# Editing a nanobody against a bacterial YbgC/FadM family acyl-CoA thioesterase

Target sequence: MENRLAVKVYYEDTDALGVVYYANYLKYFERSRTELIAGMGKTVREWNEDGYNFVVVKMTIKFHQPGKLGDECEVRTKIVPGSDYKLKMHQRLYRGEQLLTEADVHIACLDEDLTIRELPEMLVVWDDD

Starting nanobody, numbered sequentially along the chain: QVQLQESGGGTVQPGGSLKLSCSAAPELSKYIKFSGWFRQAPGQEREFVAGITYKKGSTYYADSVKGRFTISRDNAMNAVYLQMNSVKAEDTAVYYCAARVKKEVSGREVRHQYWGQGTQVTVSS

Co-folded model of the target and the binder:
């Protein structure tokens, strides 16, 4: 399962060096994660209403090339093998064929009392044969 | 050794109906926690269509099929079904059954996802 989300770099995204301020990549990635989940049967809001609350517990991010004002990019997000309690995603931001930024993201699921619970089974990817 | 077997694929006219079936081997079915239908059109990635959990029987659908497709399960037959109604040209694809299994082996939980071989659905005049 993969989401592809178009992202344009706006002036508000850039820093004094004229490139995307590093923290804004996390926002681009989050939007793509929200869309990926929505395409799998329930939106994040619907999951929240059912007592499933997703929280990022770890992110490892690598910056290869800077995004620049006016760039038209694509976020690509896929679920990778994880566990019943850990949703793992691999995310990449591209400008054309050029990889700008990539991340590995670990997500846990909490109930309404903020206690860890099993992920919805449809969001878990297990290894194939 | 076939663990999951799809059937019921074929050609159907737009607006028509078709029912797909997925049979699980009896030994497999007692460990299944989730079954689903996925599809793949030529040149596209495999996409989720519908899923059903075994604990609560909750059902989930991709936005593109909500209100048209229904997933259901028959425990006695070890089978999962996809009722496809009001089909569209965009539904043309190979449909795959999937099952996610958990069982305990030597004190450790083993998890695995099985796939069927696929069944073709073609929506054409």
């Amino acid at each position: 399962m993969e989401n592809r989300l178009a992202v344009k770099v706006y002036y508000e995204d850039t820093d004094a060096l004229g490139v995307v301020y590093y923290a804004n990549y996390l926002k681009y990635f989050e939007r793509s994660r929200t869309e990926l989940i929505a395409g799998m049967g329930k939106t994040v809001r619907e999951w929240n209403e059912d007592g499933y609350n997703f929280v990022v517990v770890k992110m490892t991010i690598k910056f290869h090339q800077p995004g620049k004002l006016g760039d038209e990019c694509e976020v690509r997000t896929k679920i990778v093998p994880g566990s019943d309690y850990k949703l793992k995603m691999h995310q990449r931001l591209y400008r054309g064929e050029q990889l700008l930024t990539e991340a590995d993201v670990h997500i846990a699921c909490l109930d309404e009392d903020l206690t860890i619970r099993e992920l919805p089974e449809m969001l878990v990817v297990w290894d194939d044969d | 050794q076939v663990q999951l077997q799809e059937s019921g694929g074929g050609t159907v006219q737009p607006g028509g109906s078709l029912k797909l079936s997925c049979s699980a081997a009896p030994e497999l079915s007692k460990y299944i926690k989730f079954s689903g239908w996925f599809r793949q059109a030529p040149g596209q990635e495999r996409e989720f269509v519908a899923g059903i959990t075994y604990k609560k029987g909750s059902t989930y659908y991709a936005d593109s099929v909500k209100g048209r497709f229904t997933i259901s399960r028959d425990n006695a037959m070890n089978a999962v079904y996809l009722q496809m109604n009001s089909v569209k040209a965009e539904d043309t694809a190979v449909y795959y059954c999937a099952a996610r299994v958990k069982k305990e082996v030597s004190g450790r939980e083993v998890r695995h996802q099985y796939w069927g071989q696929g069944t073709q659905v073609t929506v054409s005049s």

All structures and binding outcomes here are computed predictions, not measurements.

## Q to N at position 113

Problem: The binder's Q113, in CDR3, only grazes target W126, D127 and D128. What does a shorter amide do?

Solution: The variant is a better predicted binder, and the edit stays. N113 hydrogen-bonds to target D128 and the backbone of V125 and W126, and rests against W126, as binder F34 and F38 now do. The shorter side chain probably positions its amide better.

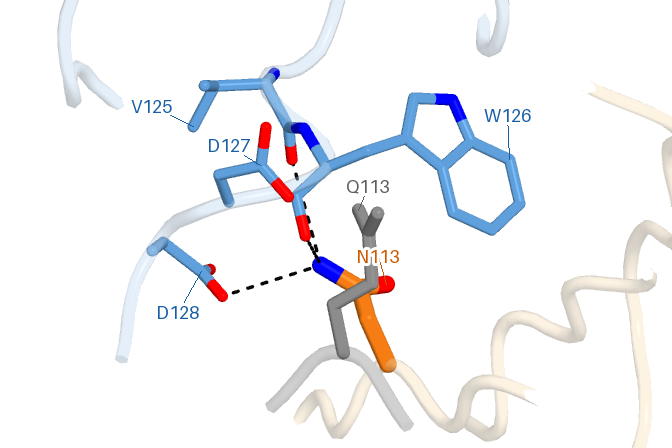
Q to N at position 113, with the old side chain gray, the new one orange and target V125, W126, D127 and D128 blue. Here and below, any dashes link polar atoms that lie close in one sampled model; the discussion ignores those that don't recur across predictions.

## S to G at position 106

Problem: S106, in CDR3, has no lasting contact with the target. Does removing its side chain matter?

Solution: Predicted binding is essentially unchanged, so S106 remains. Glycine also stays out of contact, which may explain the indifference.

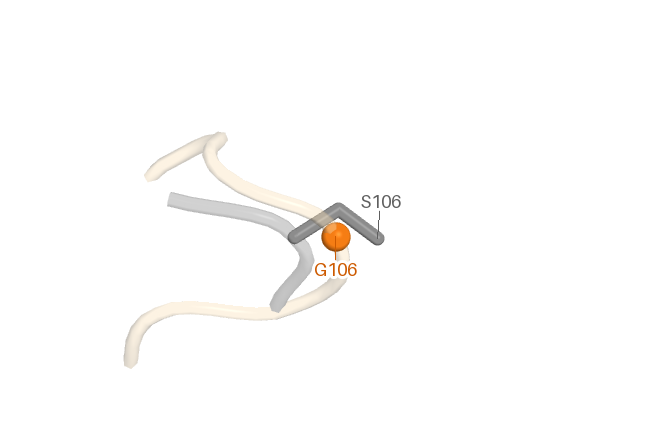
S to G at position 106, with no target residue close enough to show.

## Y to L at position 60, R to K at position 111

Problem: Y60, in CDR2, lies against target K42, W47 and M122, while R111, in CDR3, touches target V124. How do leucine and lysine compare?

Solution: The pair is predicted to be severely damaging and is dropped. The model finds no convincing binding arrangement. Losing the aromatic ring, the arginine's broad charged tip or both could be responsible.

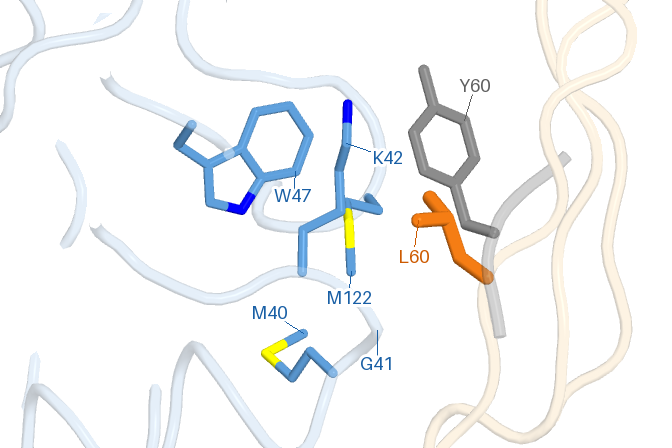
Y to L at position 60, with target M40, G41, K42, W47 and M122.

## Y to T at position 60, K to R at position 102

Problem: Binder Y60 meets target K42, W47 and M122, and K102, in CDR3, forms a salt bridge with target E121. What follows from threonine and arginine here?

Solution: This variant is far less likely to bind, by the model, and neither edit stays. It cannot be placed reliably. Threonine may cover too little of the tyrosine's patch, though the variant does not separate the edits.

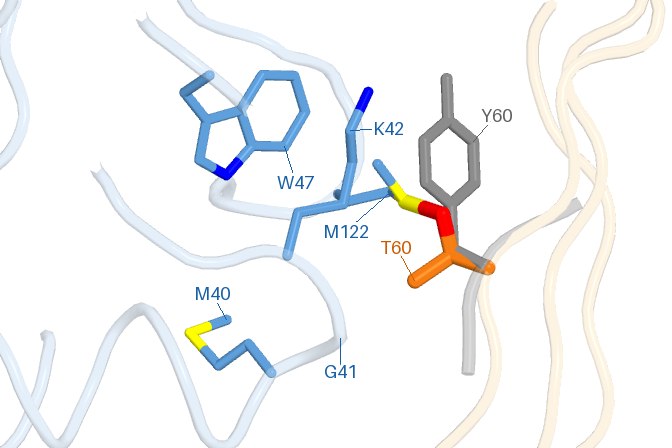
Y to T at position 60, with target M40, G41, K42, W47 and M122.

## K to T at position 33

Problem: K33, in CDR1, makes no consistent target contact. What does a short polar residue change?

Solution: The edit is predicted to be tolerated, without gain, and is not adopted. T33 hydrogen-bonds to target E121. Possibly offsetting this, binder E109 nears the like-charged target E118, and binder K66 loses its salt bridge to target E46.

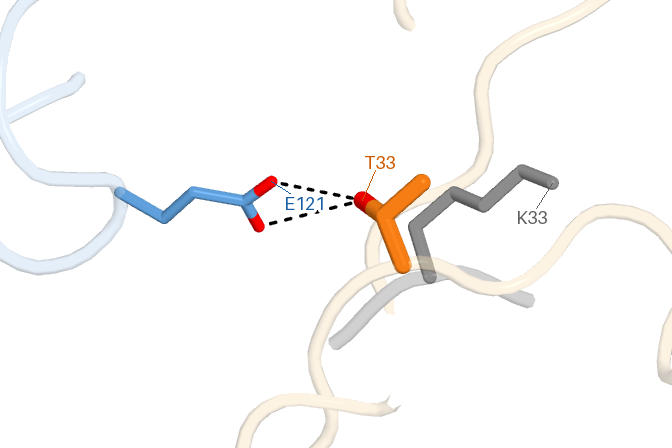
K to T at position 33, with target E121.

## S to V at position 35, T to D at position 53

Problem: Neither S35 in CDR1 nor T53 in CDR2 steadily touches the target. What happens when both change?

Solution: Together they are predicted to boost binding greatly, and both are carried forward. V35 remains out of contact, D53 just brushes target E121, and binder E45 now touches target E2. These contacts do not explain the gain, and neither edit can be credited alone.

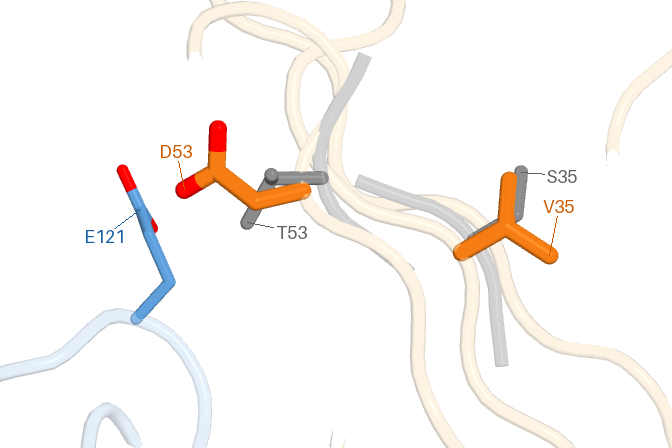
T to D at position 53 and S to V at position 35, with target E121.

## F to Y at position 34

Problem: F34, in CDR1, sits against target E121, M122 and W126. What does an added hydroxyl do?

Solution: The result is a much poorer predicted binder and is discarded. Y34 touches the same residues, while binder F48 loses target G41 and binder K102 gains a salt bridge to target E118. The extra bulk or polarity may suit this partly hydrophobic spot badly.

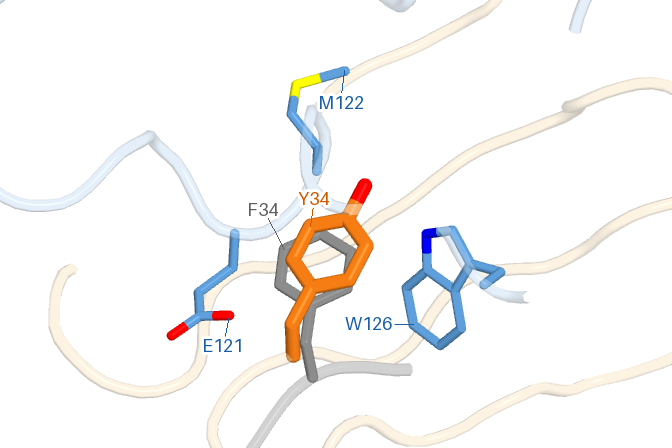
F to Y at position 34, with target E121, M122 and W126.

## K to R at position 102

Problem: In the best design so far, binder K102 forms salt bridges with target D84 and E121. How does arginine fare by itself?

Solution: It is predicted to be advantageous and is kept. R102 preserves both bridges and also lies against E121, while binder F48 gains contact with target M122. Its flat guanidinium group probably offers more contact surface. This points to T60 as the likelier trouble in the earlier pair.

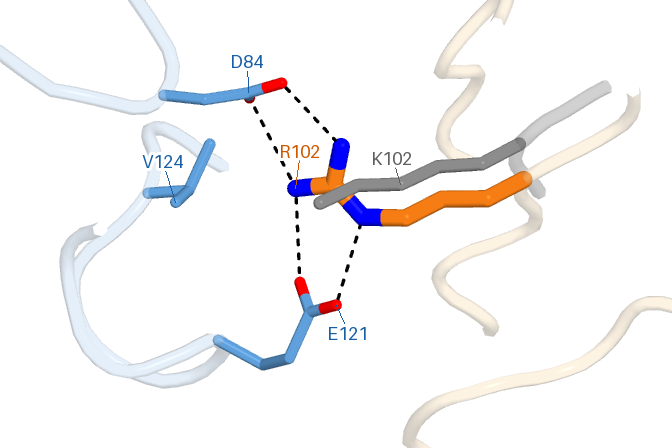
K to R at position 102, with target D84, E121 and V124.

## G to D at position 57

Problem: G57, in CDR2, has no regular partner on the target. Does a negative charge here matter?

Solution: The variant is about level by the score, so G57 remains. D57 finds no partner either. Elsewhere, binder F38 gains target M122 and binder E109 approaches target E118, effects that may cancel.

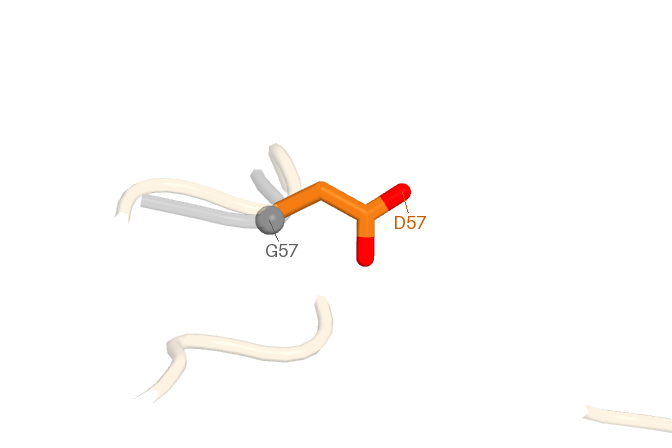
G to D at position 57, with no target residue near enough to draw.

## Y to E at position 60

Problem: Binder Y60 now rests on target G41, K42 and W47. What happens with an acid near that lysine?

Solution: The edit is predicted to diminish binding sharply and is rejected. The nanobody shifts, with E60 touching target P120 and E121 and hydrogen-bonding to the backbone of E121 and M122. Binder A62 and D63 move onto target G41, and binder F34 loses target M122. The tyrosine seems to anchor the original placement.

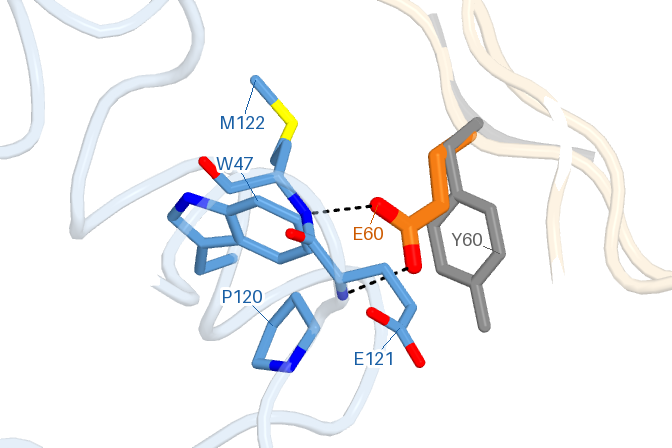
Y to E at position 60, with the old binder overlaid on the new pose beside target W47, P120, E121 and M122.

## R to Y at position 111

Problem: Binder R111 now pairs with target D84 and D128 and touches V124. How does an aromatic side chain compare?

Solution: It is far inferior by the score, so R111 stays. No dependable complex emerges, plausibly because tyrosine cannot supply the positive charge that complements those acids.

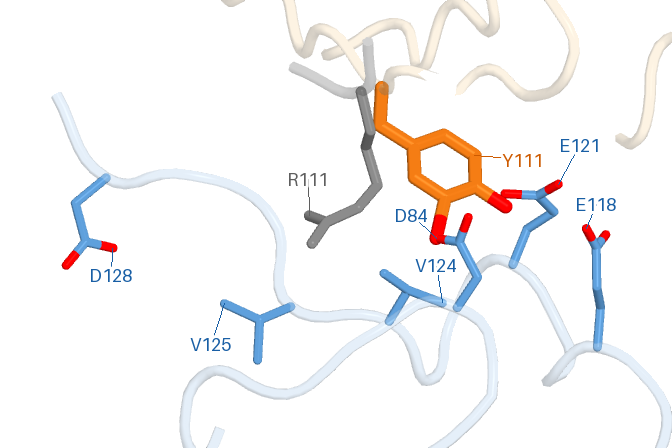
R to Y at position 111, with target D84, E118, E121, V124, V125 and D128.

## Y to W at position 60, R to K at position 100

Problem: Binder Y60 contacts target G41, K42 and W47. R100, in CDR3, hydrogen-bonds to the target backbone at E121, V124 and V125, forms a salt bridge with E121, and lies along V124 and W126. What comes of swapping each for a chemical relative?

Solution: By the model, the variant is much less likely to bind, and both edits are dropped. Its placement is uncertain. Lysine probably cannot reproduce the arginine's hydrogen bonds, and tryptophan may be too large, but the effects are not separated.

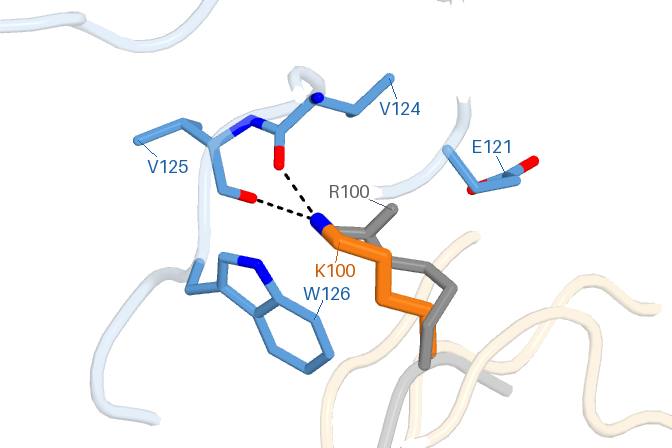
R to K at position 100, with target E121, V124, V125 and W126.

## K to T at position 33, S to T at position 58

Problem: Binder K33 now skims target E121, and S58, in CDR2, has no stable contact. What does threonine do at both?

Solution: The pair is superior by the score and joins the best design so far. T33 hydrogen-bonds to target E121, while T58 stays out of contact. Binder E45 and R46 gain salt bridges to target R4 and D127, respectively, though binder Y60 and R102 lose some packing. Since T33 alone was neutral earlier, the gain may depend on T58 or the intervening edits.

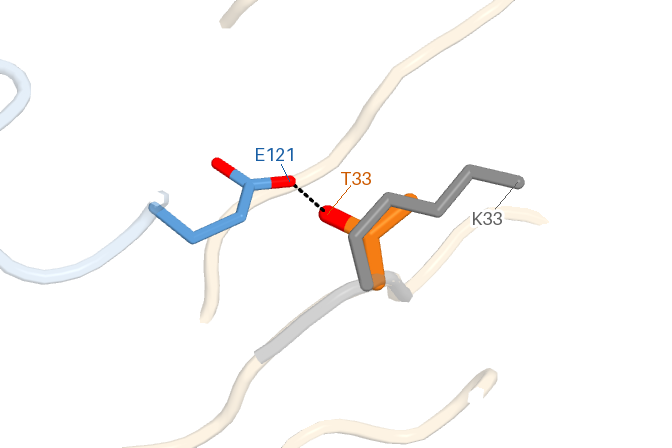
K to T at position 33, with target E121.

## F to V at position 34

Problem: Binder F34 still touches target E121, M122 and W126. What does a smaller hydrophobic residue do?

Solution: Valine is predicted to boost binding and is retained. It keeps E121 and W126 but releases M122. Binder Y60 regains target G41, binder N113 hydrogen-bonds to target D127, and binder R46 switches to target D128, while binder E45 loses its bridge. Less bulk may let the surrounding interface settle more favorably.

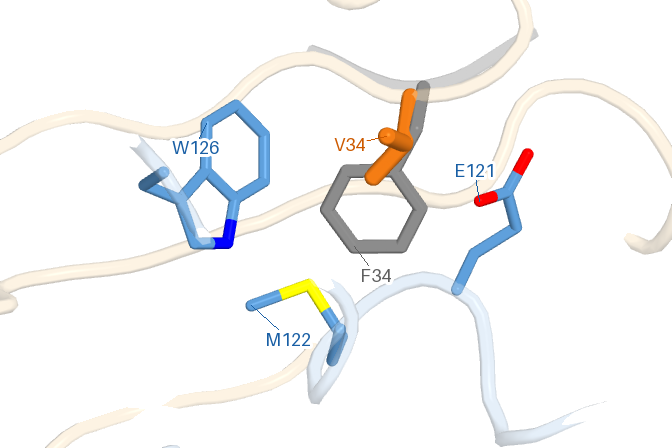
F to V at position 34, with target E121, M122 and W126.

## Y to R at position 114

Problem: Y114, in CDR3, hardly reaches target D129. What does a positive charge change?

Solution: Predicted binding holds steady, and Y114 is left in place. R114 forms a salt bridge with D129, but a bridge at the target chain's very end may be too exposed to add much.

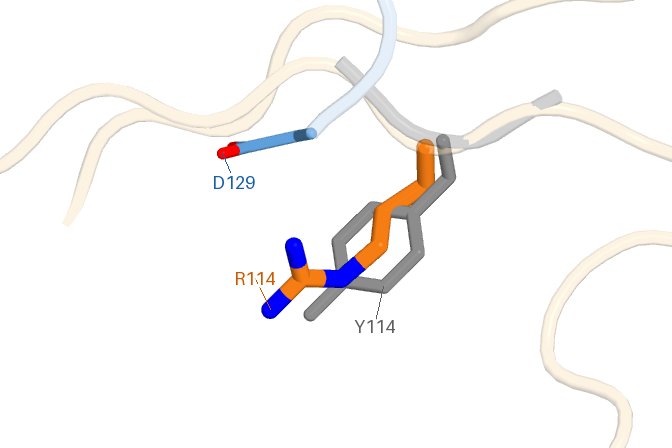
Y to R at position 114, with target D129.

## The final design and what the target wants

The overall best design, a far better predicted binder than the start, carries T33, V34, V35, D53, T58, R102 and N113.

Final sequence: QVQLQESGGGTVQPGGSLKLSCSAAPELSKYITVVGWFRQAPGQEREFVAGIDYKKGTTYYADSVKGRFTISRDNAMNAVYLQMNSVKAEDTAVYYCAARVRKEVSGREVRHNYWGQGTQVTVSS

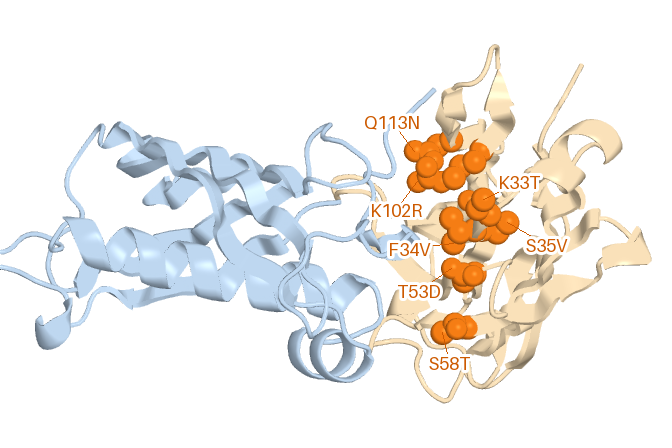
The final complex, with the target pale blue, the binder pale orange and side chains that differ from the start as orange spheres.

The predictions favor a binder that grips the target's acidic tail, from E121 to D128, together with D84. Arginines at binder positions 100, 102 and 111 complement these charges, while R100 and the short amide N113 hydrogen-bond to the tail's backbone. Binder V34, F38, A98 and W115 gather around target W126, and binder F48 and Y60 cover the patch around target M40, W47 and M122.

They also favor tyrosine at binder position 60, a small hydrophobic residue at 34, and keeping V35 with D53, despite that pair's scant contact. They argue against tyrosine at 34 or 111 and against replacing Y60 or R100, although R100 changes only in a paired variant. An added hydrogen bond or salt bridge does not by itself ensure better predicted binding.